# Side-chain replacements in a minibinder against a DNA methyltransferase

A tryptophan on a target helix, flanked by polar and positively charged side chains, was the most distinctive residue of this site on methylated-DNA--[protein]-cysteine S-methyltransferase. The design facing it was a helical minibinder of 81 residues. All structures and binding outcomes here were computed rather than measured.

Target sequence: MPTEFTKKVLMLIKNIPKGKVSTYGRIAKLAGNPKAARQVSWILHSSSKKYNLPWHRVINSRGEISIKSVESKELQKRLLENEMIEINSEFKIDLNKYHWDLQSIEEINTNKKGR

Starting binder sequence: MSEEELLEILEKVFKIFEKAEKTLSKKERRKLAKSIIKILKKEGLMTKDMKKDYKVILSELGVYSDEELYSEEFEKLLENQ

Here is the predicted structure of the unmutated complex.
Amino acid sequence: MPTEFTKKVLMLIKNIPKGKVSTYGRIAKLAGNPKAARQVSWILHSSSKKYNLPWHRVINSRGEISIKSVESKELQKRLLENEMIEINSEFKIDLNKYHWDLQSIEEINTNKKGR
Amino acid sequence: MSEEELLEILEKVFKIFEKAEKTLSKKERRKLAKSIIKILKKEGLMTKDMKKDYKVILSELGVYSDEELYSEEFEKLLENQ
């Protein structure tokens, strides 16, 4: 069985709202290990298709699309622009405007229980 | 192998290389990567999904470059018994 950290990472990514973004480091912190941004990056790259994750909504802490492939950068940019997120020619996003401001993972569970 | 079992194994592999990054040279980490490949093959775990996801770990933690990971030499290492 995957660890609780991994389950929390998957749940956090799955729940990033349309039109918002988060960062690898923020997801790691919310999932309980603020030092594990690289593990979040690995989980995202390995699991996005398998779990149908909105992988395009995760960027680095500088507000940049960090995928190295030019084709994948352009795809992520287009997916974000389809959600009305502004991205400049340097693949940079204004985090102050678009960040998902979740304060704790428990806010997801509270909202889902209110459904 | 279920998706949950694959993810569990790869979490352990990630933690191994994360610790090794602090204590082992790059040459030693590559030797470790080859040893793990042998184990995964012996256990019948080197599926298409495992190969893909293992490469992502090795790239993320700087054990091999992407050029090396997607070379014919590396693919032979993953396929051969």
């Amino acid at each position: 069985m995957p660890t609780e950290f991994t389950k929390k990472v998957l749940m956090l990514i799955k729940n990033i709202p349309k039109g918002k973004v988060s960062t690898y480091g923020r997801i790691a912190k919310l999932a309980g290990n603020p030092k594990a941004a690289r593990q979040v990056s690995w989980i995202l790259h390995s699991s996005s298709k398998k779990y149908n994750l909105p992988w395009h909504r995760v960027i680095n802490s500088r507000g940049e699309i960090s995928i190295k492939s030019v084709e994948s950068k352009e795809l992520q940019k287009r997916l974000l622009e389809n959600e009305m997120i502004e991205i400049n020619s340097e693949f940079k996003i204004d985090l102050n405007k678009y960040h998902w401001d979740l304060q704790s993972i428990e806010e997801i569970n509270t909202n889902k229980k209110g459904r | 192998m279920s998706e949950e079992e694959l993810l569990e194994i790869l979490e352990k592999v990630f933690k191994i290389f994360e610790k090794a990054e602090k204590t082992l040279s790059k040459k030693e980490r590559r030797k470790l990567a080859k040893s793990i490949i042998k184990i995964l093959k012996k256990e019948g775990l080197m599926t298409k999904d495992m190969k893909k996801d293992y490469k992502v770990i090795l790239s993320e933690l700087g054990v091999y470059s992407d050029e090396e990971l997607y070379s014919e030499e590396f693919e032979k290492l993953l396929e051969n018994q």

In the starting model, the target's tryptophan, W42, met L7, L10 and F14 from binder helix 1 and V56 and I57 from helix 3. Acidic binder residues reached the target's N-terminal segment and its R38 and K50. Each candidate carried one or two replacements in the binder and was compared with the incumbent, the best design so far, from which it was made.

## 1. E3L

E3L, near the start of helix 1, made a better predicted binder. The glutamate had formed a salt bridge with the target's K50. Leucine gave that up but lay against both K50 and Y51, suggesting that this patch suited a nonpolar partner. Although binder L7 lost contact with the target's W42, the candidate became the incumbent.

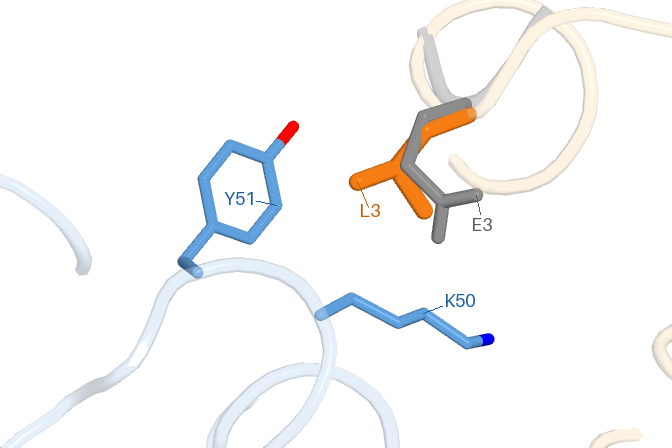
E3L beside target K50 and Y51, with the old side chain in gray, the new one in orange and target residues in blue. The close-ups each come from a single predicted structure, whose polar contacts are dashed; some don't hold up in repeat predictions, and the text doesn't count them.

## 2. E8M and F14L

With E8M and F14L together in helix 1, predicted affinity fell sharply. E8 had hydrogen-bonded to the backbone of the target's M1, while F14 had rested on its R38, Q39 and W42. The candidate could not be placed reliably, and either replacement could have been responsible.

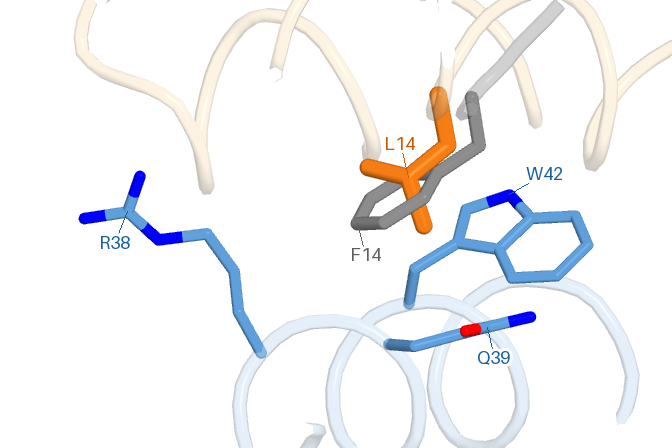
F14L with target R38, Q39 and W42.

## 3. K15L

K15L left predicted affinity essentially unchanged. The lysine, in helix 1, had hydrogen-bonded to the target's Q39, whereas leucine found no lasting partner. That bond apparently contributed little, as is common for exposed polar contacts competing with water. The incumbent kept K15.

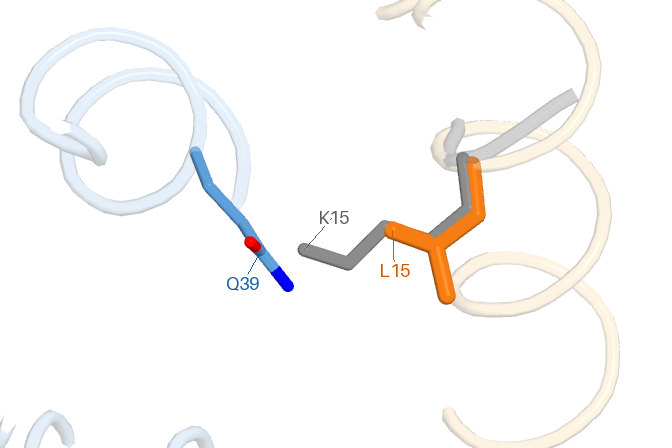
K15L beside target Q39.

## 4. L10M and E11H

Pairing L10M with E11H brought a large predicted loss. In helix 1, L10 had leaned on the target's W42, and E11 had hydrogen-bonded to its T3 and T6. No dependable binding mode emerged. Histidine probably could not reproduce the carboxylate's bonds, but its effect was not separated from the methionine's.

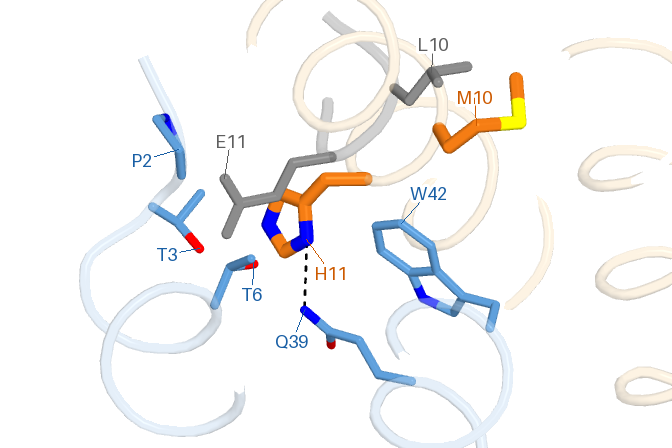
E11H and L10M among target P2, T3, T6, Q39 and W42.

## 5. D53Y

The D53Y candidate was far inferior by the score. From helix 3, the aspartate had touched the target's S46 and paired with its K50. Tyrosine removed the charge and added a ring that may have been too bulky here, though the modelled complex was too uncertain to show this.

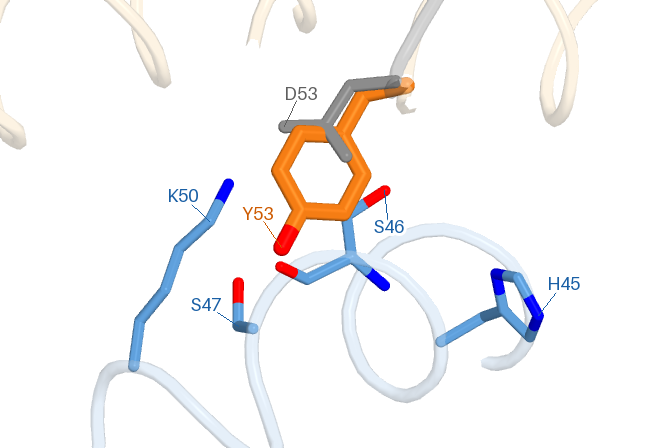
D53Y laid onto the earlier design's pose, with target H45, S46, S47 and K50.

## 6. E8A and L61D

Predicted affinity fell with E8A and L61D. Alanine still touched the target's M1 but could not bond to its backbone. In helix 3, L61 had lain against the target's R38, and aspartate made no consistent contact despite its complementary charge. The binder also sat differently, and neither replacement could be blamed alone.

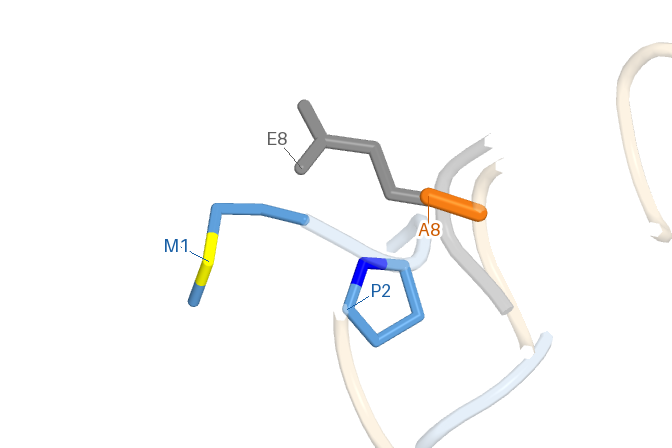
E8A beside target M1 and P2.

## 7. E4D and L6F

E4D and L6F, both early in helix 1, gave a poorer predicted binder. E4 had rested on the target's P2, while L6 had only grazed its K50. The shorter acid may have lost reach, or the ring may have fitted badly; without a trustworthy pose, the cause stayed open.

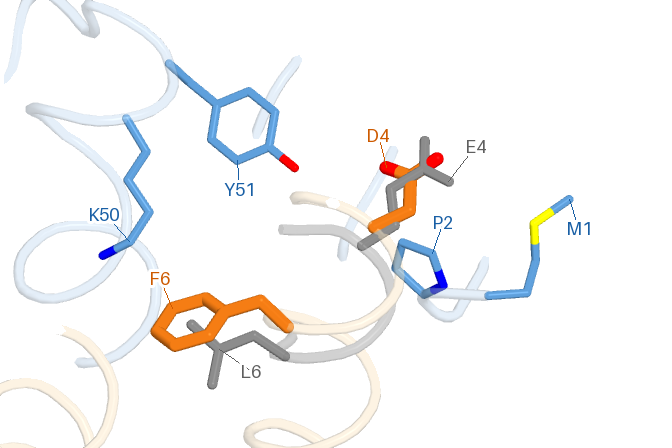
E4D and L6F with target M1, P2, K50 and Y51.

## 8. E11W

E11W caused a steep predicted loss. Besides touching the target's W42, the glutamate had hydrogen-bonded to the backbone of T3 and the side chains of T3 and T6. An indole cannot accept hydrogen bonds as a carboxylate does, which plausibly explained why no convincing complex formed in the model.

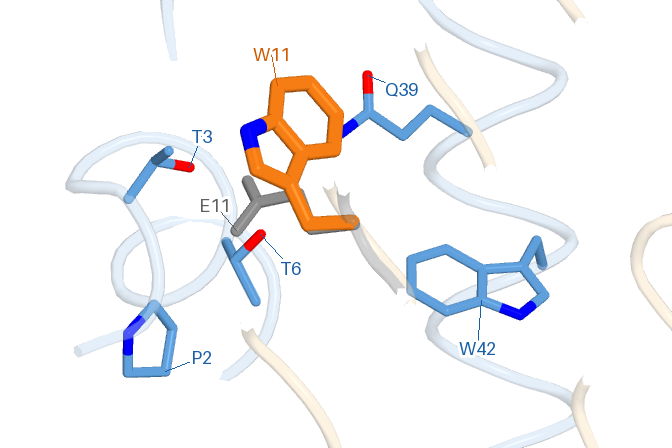
E11W superimposed on the earlier design's pose, with target P2, T3, T6, Q39 and W42.

## 9. E11R

E11R also made a much poorer predicted binder, with no well-defined placement. Arginine is long and polar, but it donates hydrogen bonds where glutamate accepts them. Together with the histidine and tryptophan candidates, this suggested that the target's T3 and T6 called for an acidic acceptor.

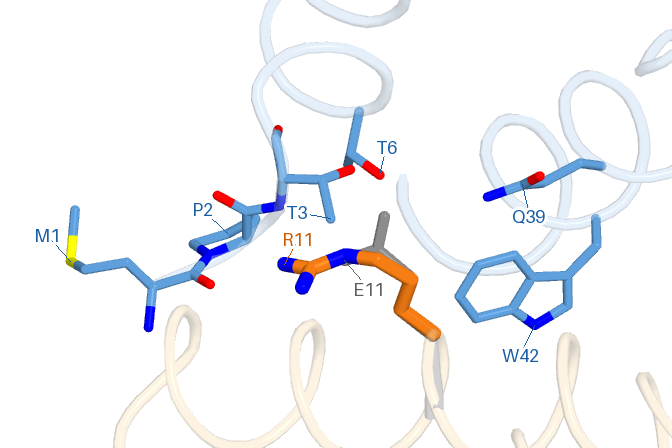
E11R laid onto the earlier design's pose, with target M1, P2, T3, T6, Q39 and W42.

## 10. D53A

D53A was inferior by the score. Alanine lost the salt bridge to the target's K50 and only brushed S46. Elsewhere, binder L7 moved from the target's Y51 to W42 and binder D66 reached K68, while binder L3 and E8 stopped resting on the target's K50 and M1, respectively. The missing charge pair was a likely cost, and the incumbent stood.

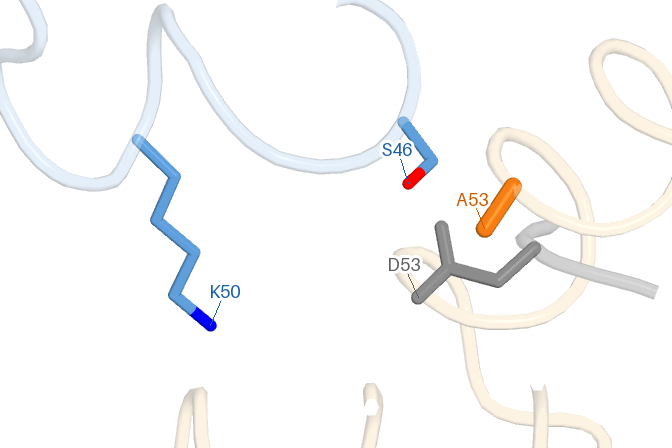
D53A beside target S46 and K50.

## 11. F14V

Predicted affinity fell a long way with F14V. The phenyl ring had spanned the target's R38, Q39 and W42, and a short, branched valine probably could not cover that surface. Valine also favors helices less. The model gave no reliable new contacts to examine.

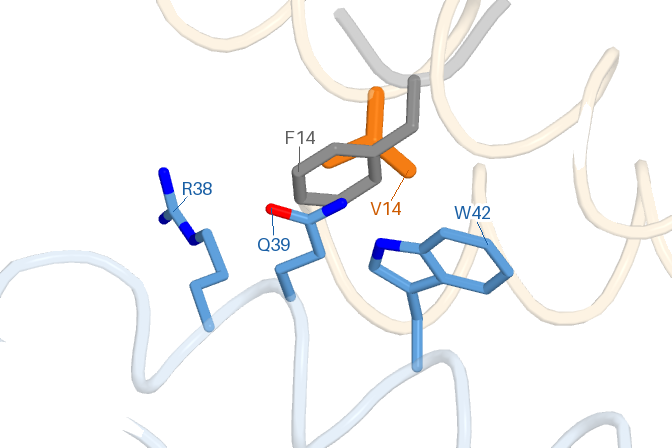
F14V facing target R38, Q39 and W42.

## 12. L10G and D53A

L10G combined with D53A produced a large predicted gain, and both were carried forward. Each small residue only skimmed the target's W42, with A53 also brushing S46. Binder L7 left the target's Y51 for T6 and W42, and binder M1 gained a backbone hydrogen bond with the target's K50.

Because D53A alone had been a predicted loss, the glycine made the difference in this background, although it was never tested alone. Removing the leucine may have let the helices settle more closely around the tryptophan, outweighing glycine's usual cost in a helix.

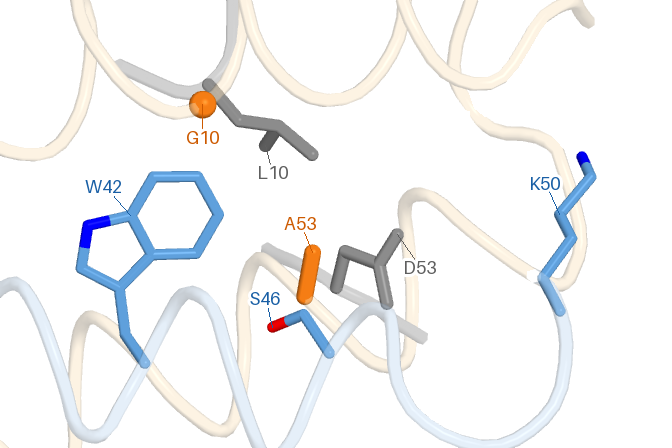
D53A and L10G with target W42, S46 and K50.

## 13. G10I

Against the new incumbent, G10I was a far poorer predicted binder. Glycine had made only glancing contact with the target's W42, and isoleucine left the binder without a credible pose. Its branched side chain presumably filled space that the tryptophan needed, consistent with the benefit of removing leucine.

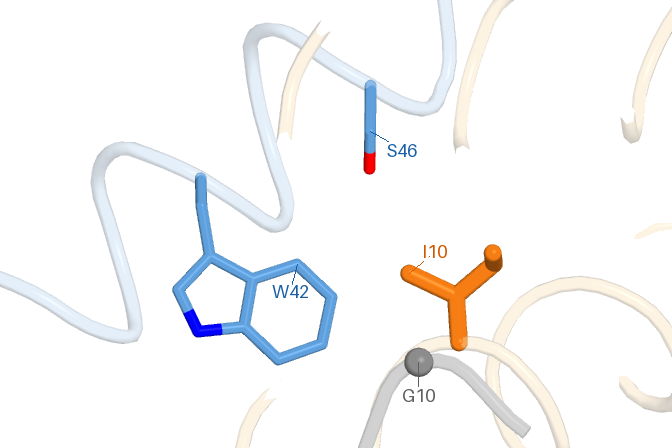
G10I near target W42 and S46.

## 14. E21A

E21A resulted in a predicted loss. The glutamate, late in helix 1, had formed a salt bridge with the target's R38, whereas alanine made no persistent contact. This charge pair therefore seemed useful despite lying at the edge of the interface.

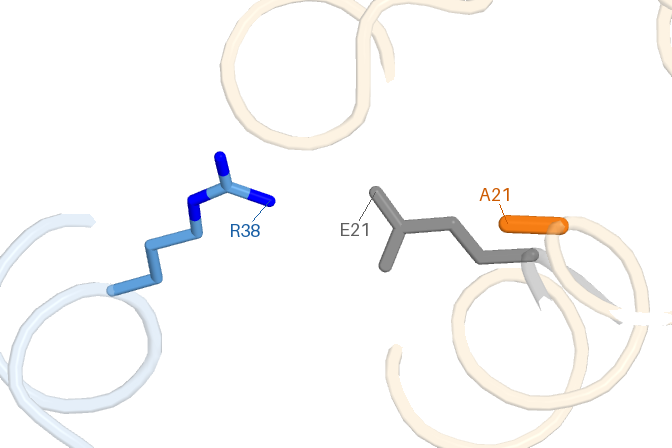
E21A beside target R38.

## 15. V56I

Predicted affinity rose with V56I, which joined the incumbent. Valine in helix 3 had touched only the target's W42; isoleucine kept that contact and extended to H45 and S46. One extra carbon apparently filled the space better, even though binder M1 lost its backbone hydrogen bond with the target's K50.

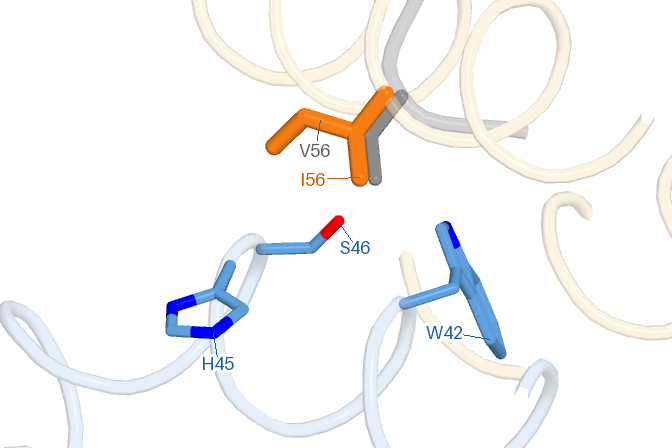
V56I against target W42, H45 and S46.

## 16. G10W and I56N

The candidate with G10W and I56N was greatly inferior by the score and could not be positioned with confidence. Tryptophan put bulk beside the target's W42, while asparagine replaced the nonpolar side chain covering W42, H45 and S46. Both were plausible liabilities, but their shares were unresolved.

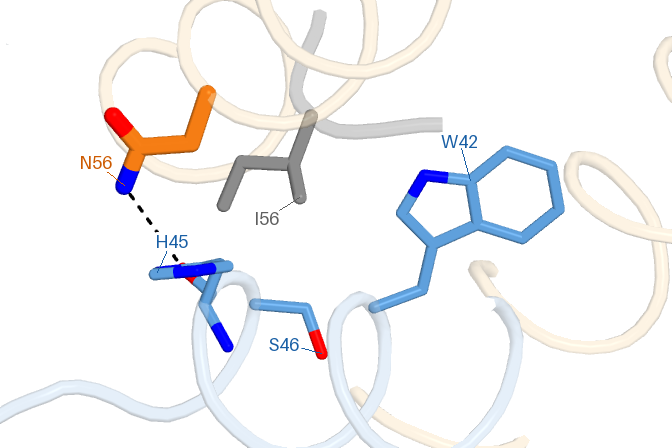
I56N with target W42, H45 and S46.

## 17. A53W

A53W led to a heavy predicted loss. Where alanine had scarcely met the target's W42 and S46, tryptophan pressed against both and made backbone hydrogen bonds with them. Binder L7 regained the target's Y51, while binder L3 lost S47. These richer contacts did not explain the result, though the earlier tyrosine also pointed to a poor tolerance for large rings here.

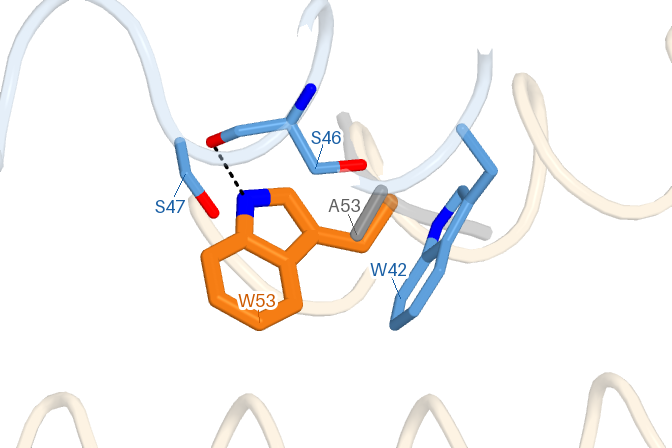
A53W among target W42, S46 and S47.

## 18. F14N

F14N yielded a much poorer predicted binder. A small polar amide replaced the ring that had covered the target's R38, Q39 and W42, and no clear binding arrangement remained. Like the valine and leucine candidates, it was consistent with a need for a broad aromatic face.

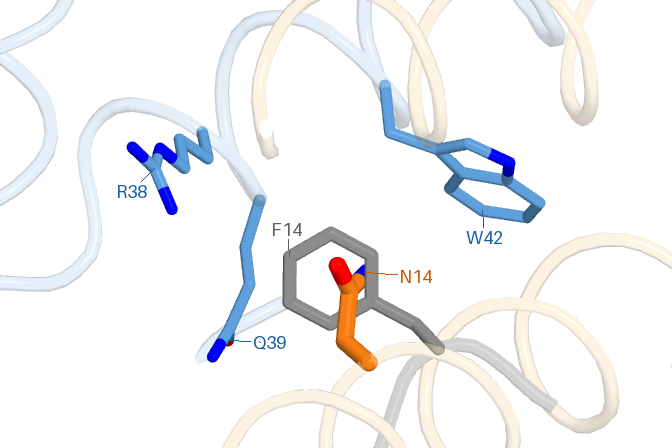
F14N beside target R38, Q39 and W42.

## 19. E21W

With E21W, predicted affinity fell steeply. Tryptophan could not keep the salt bridge to the target's R38, and the binder's placement became uncertain. Alanine had removed the same charge at a smaller cost in an earlier incumbent, so bulk may have added a penalty.

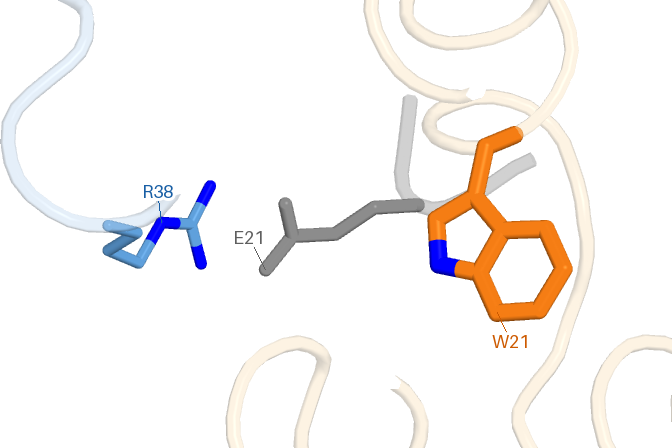
E21W overlaid on the earlier design's pose, with target R38.

## The final design and what the target favored

Candidate 15 was the best overall, carrying E3L, L10G, D53A and V56I. It was a far better predicted binder than the start, with a confidently modelled interface.

Final binder sequence: MSLEELLEIGEKVFKIFEKAEKTLSKKERRKLAKSIIKILKKEGLMTKDMKKAYKIILSELGVYSDEELYSEEFEKLLENQ

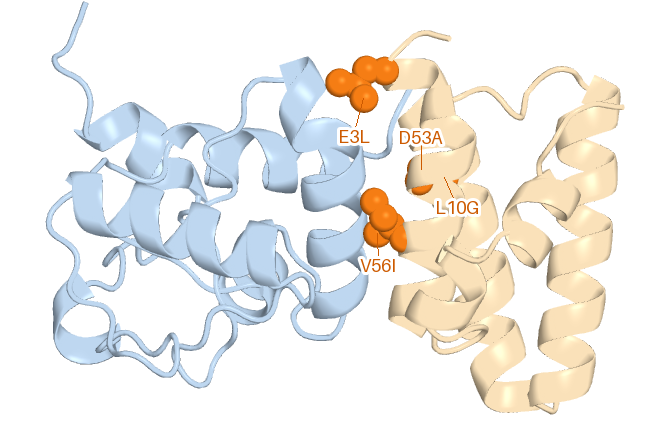
The whole final complex, with the target in pale blue, the binder in pale orange and side chains that differ from the start as orange spheres.

The predictions favored a nonpolar surround for the target's W42 that left the ring room. In the binder, that meant phenylalanine at 14, isoleucine at 56, and glycine at 10 paired with alanine at 53. Binder L7 and I57 completed this surface but were never varied. Nearby, leucine at 3 suited the target's K50 and Y51.

Around that core, the predictions favored acids: binder E11 for the target's T3 and T6, and binder E21 for its R38. The final model also paired binder D49 and D66 with the target's K50 and K68, and bonded binder E8 and E60 to its M1 and S41, though none of these was tested alone. The replacements to avoid, by these predictions, were bulk at 10, large rings at 53, smaller side chains at 14, and loss of the carboxylate at 11 or 21.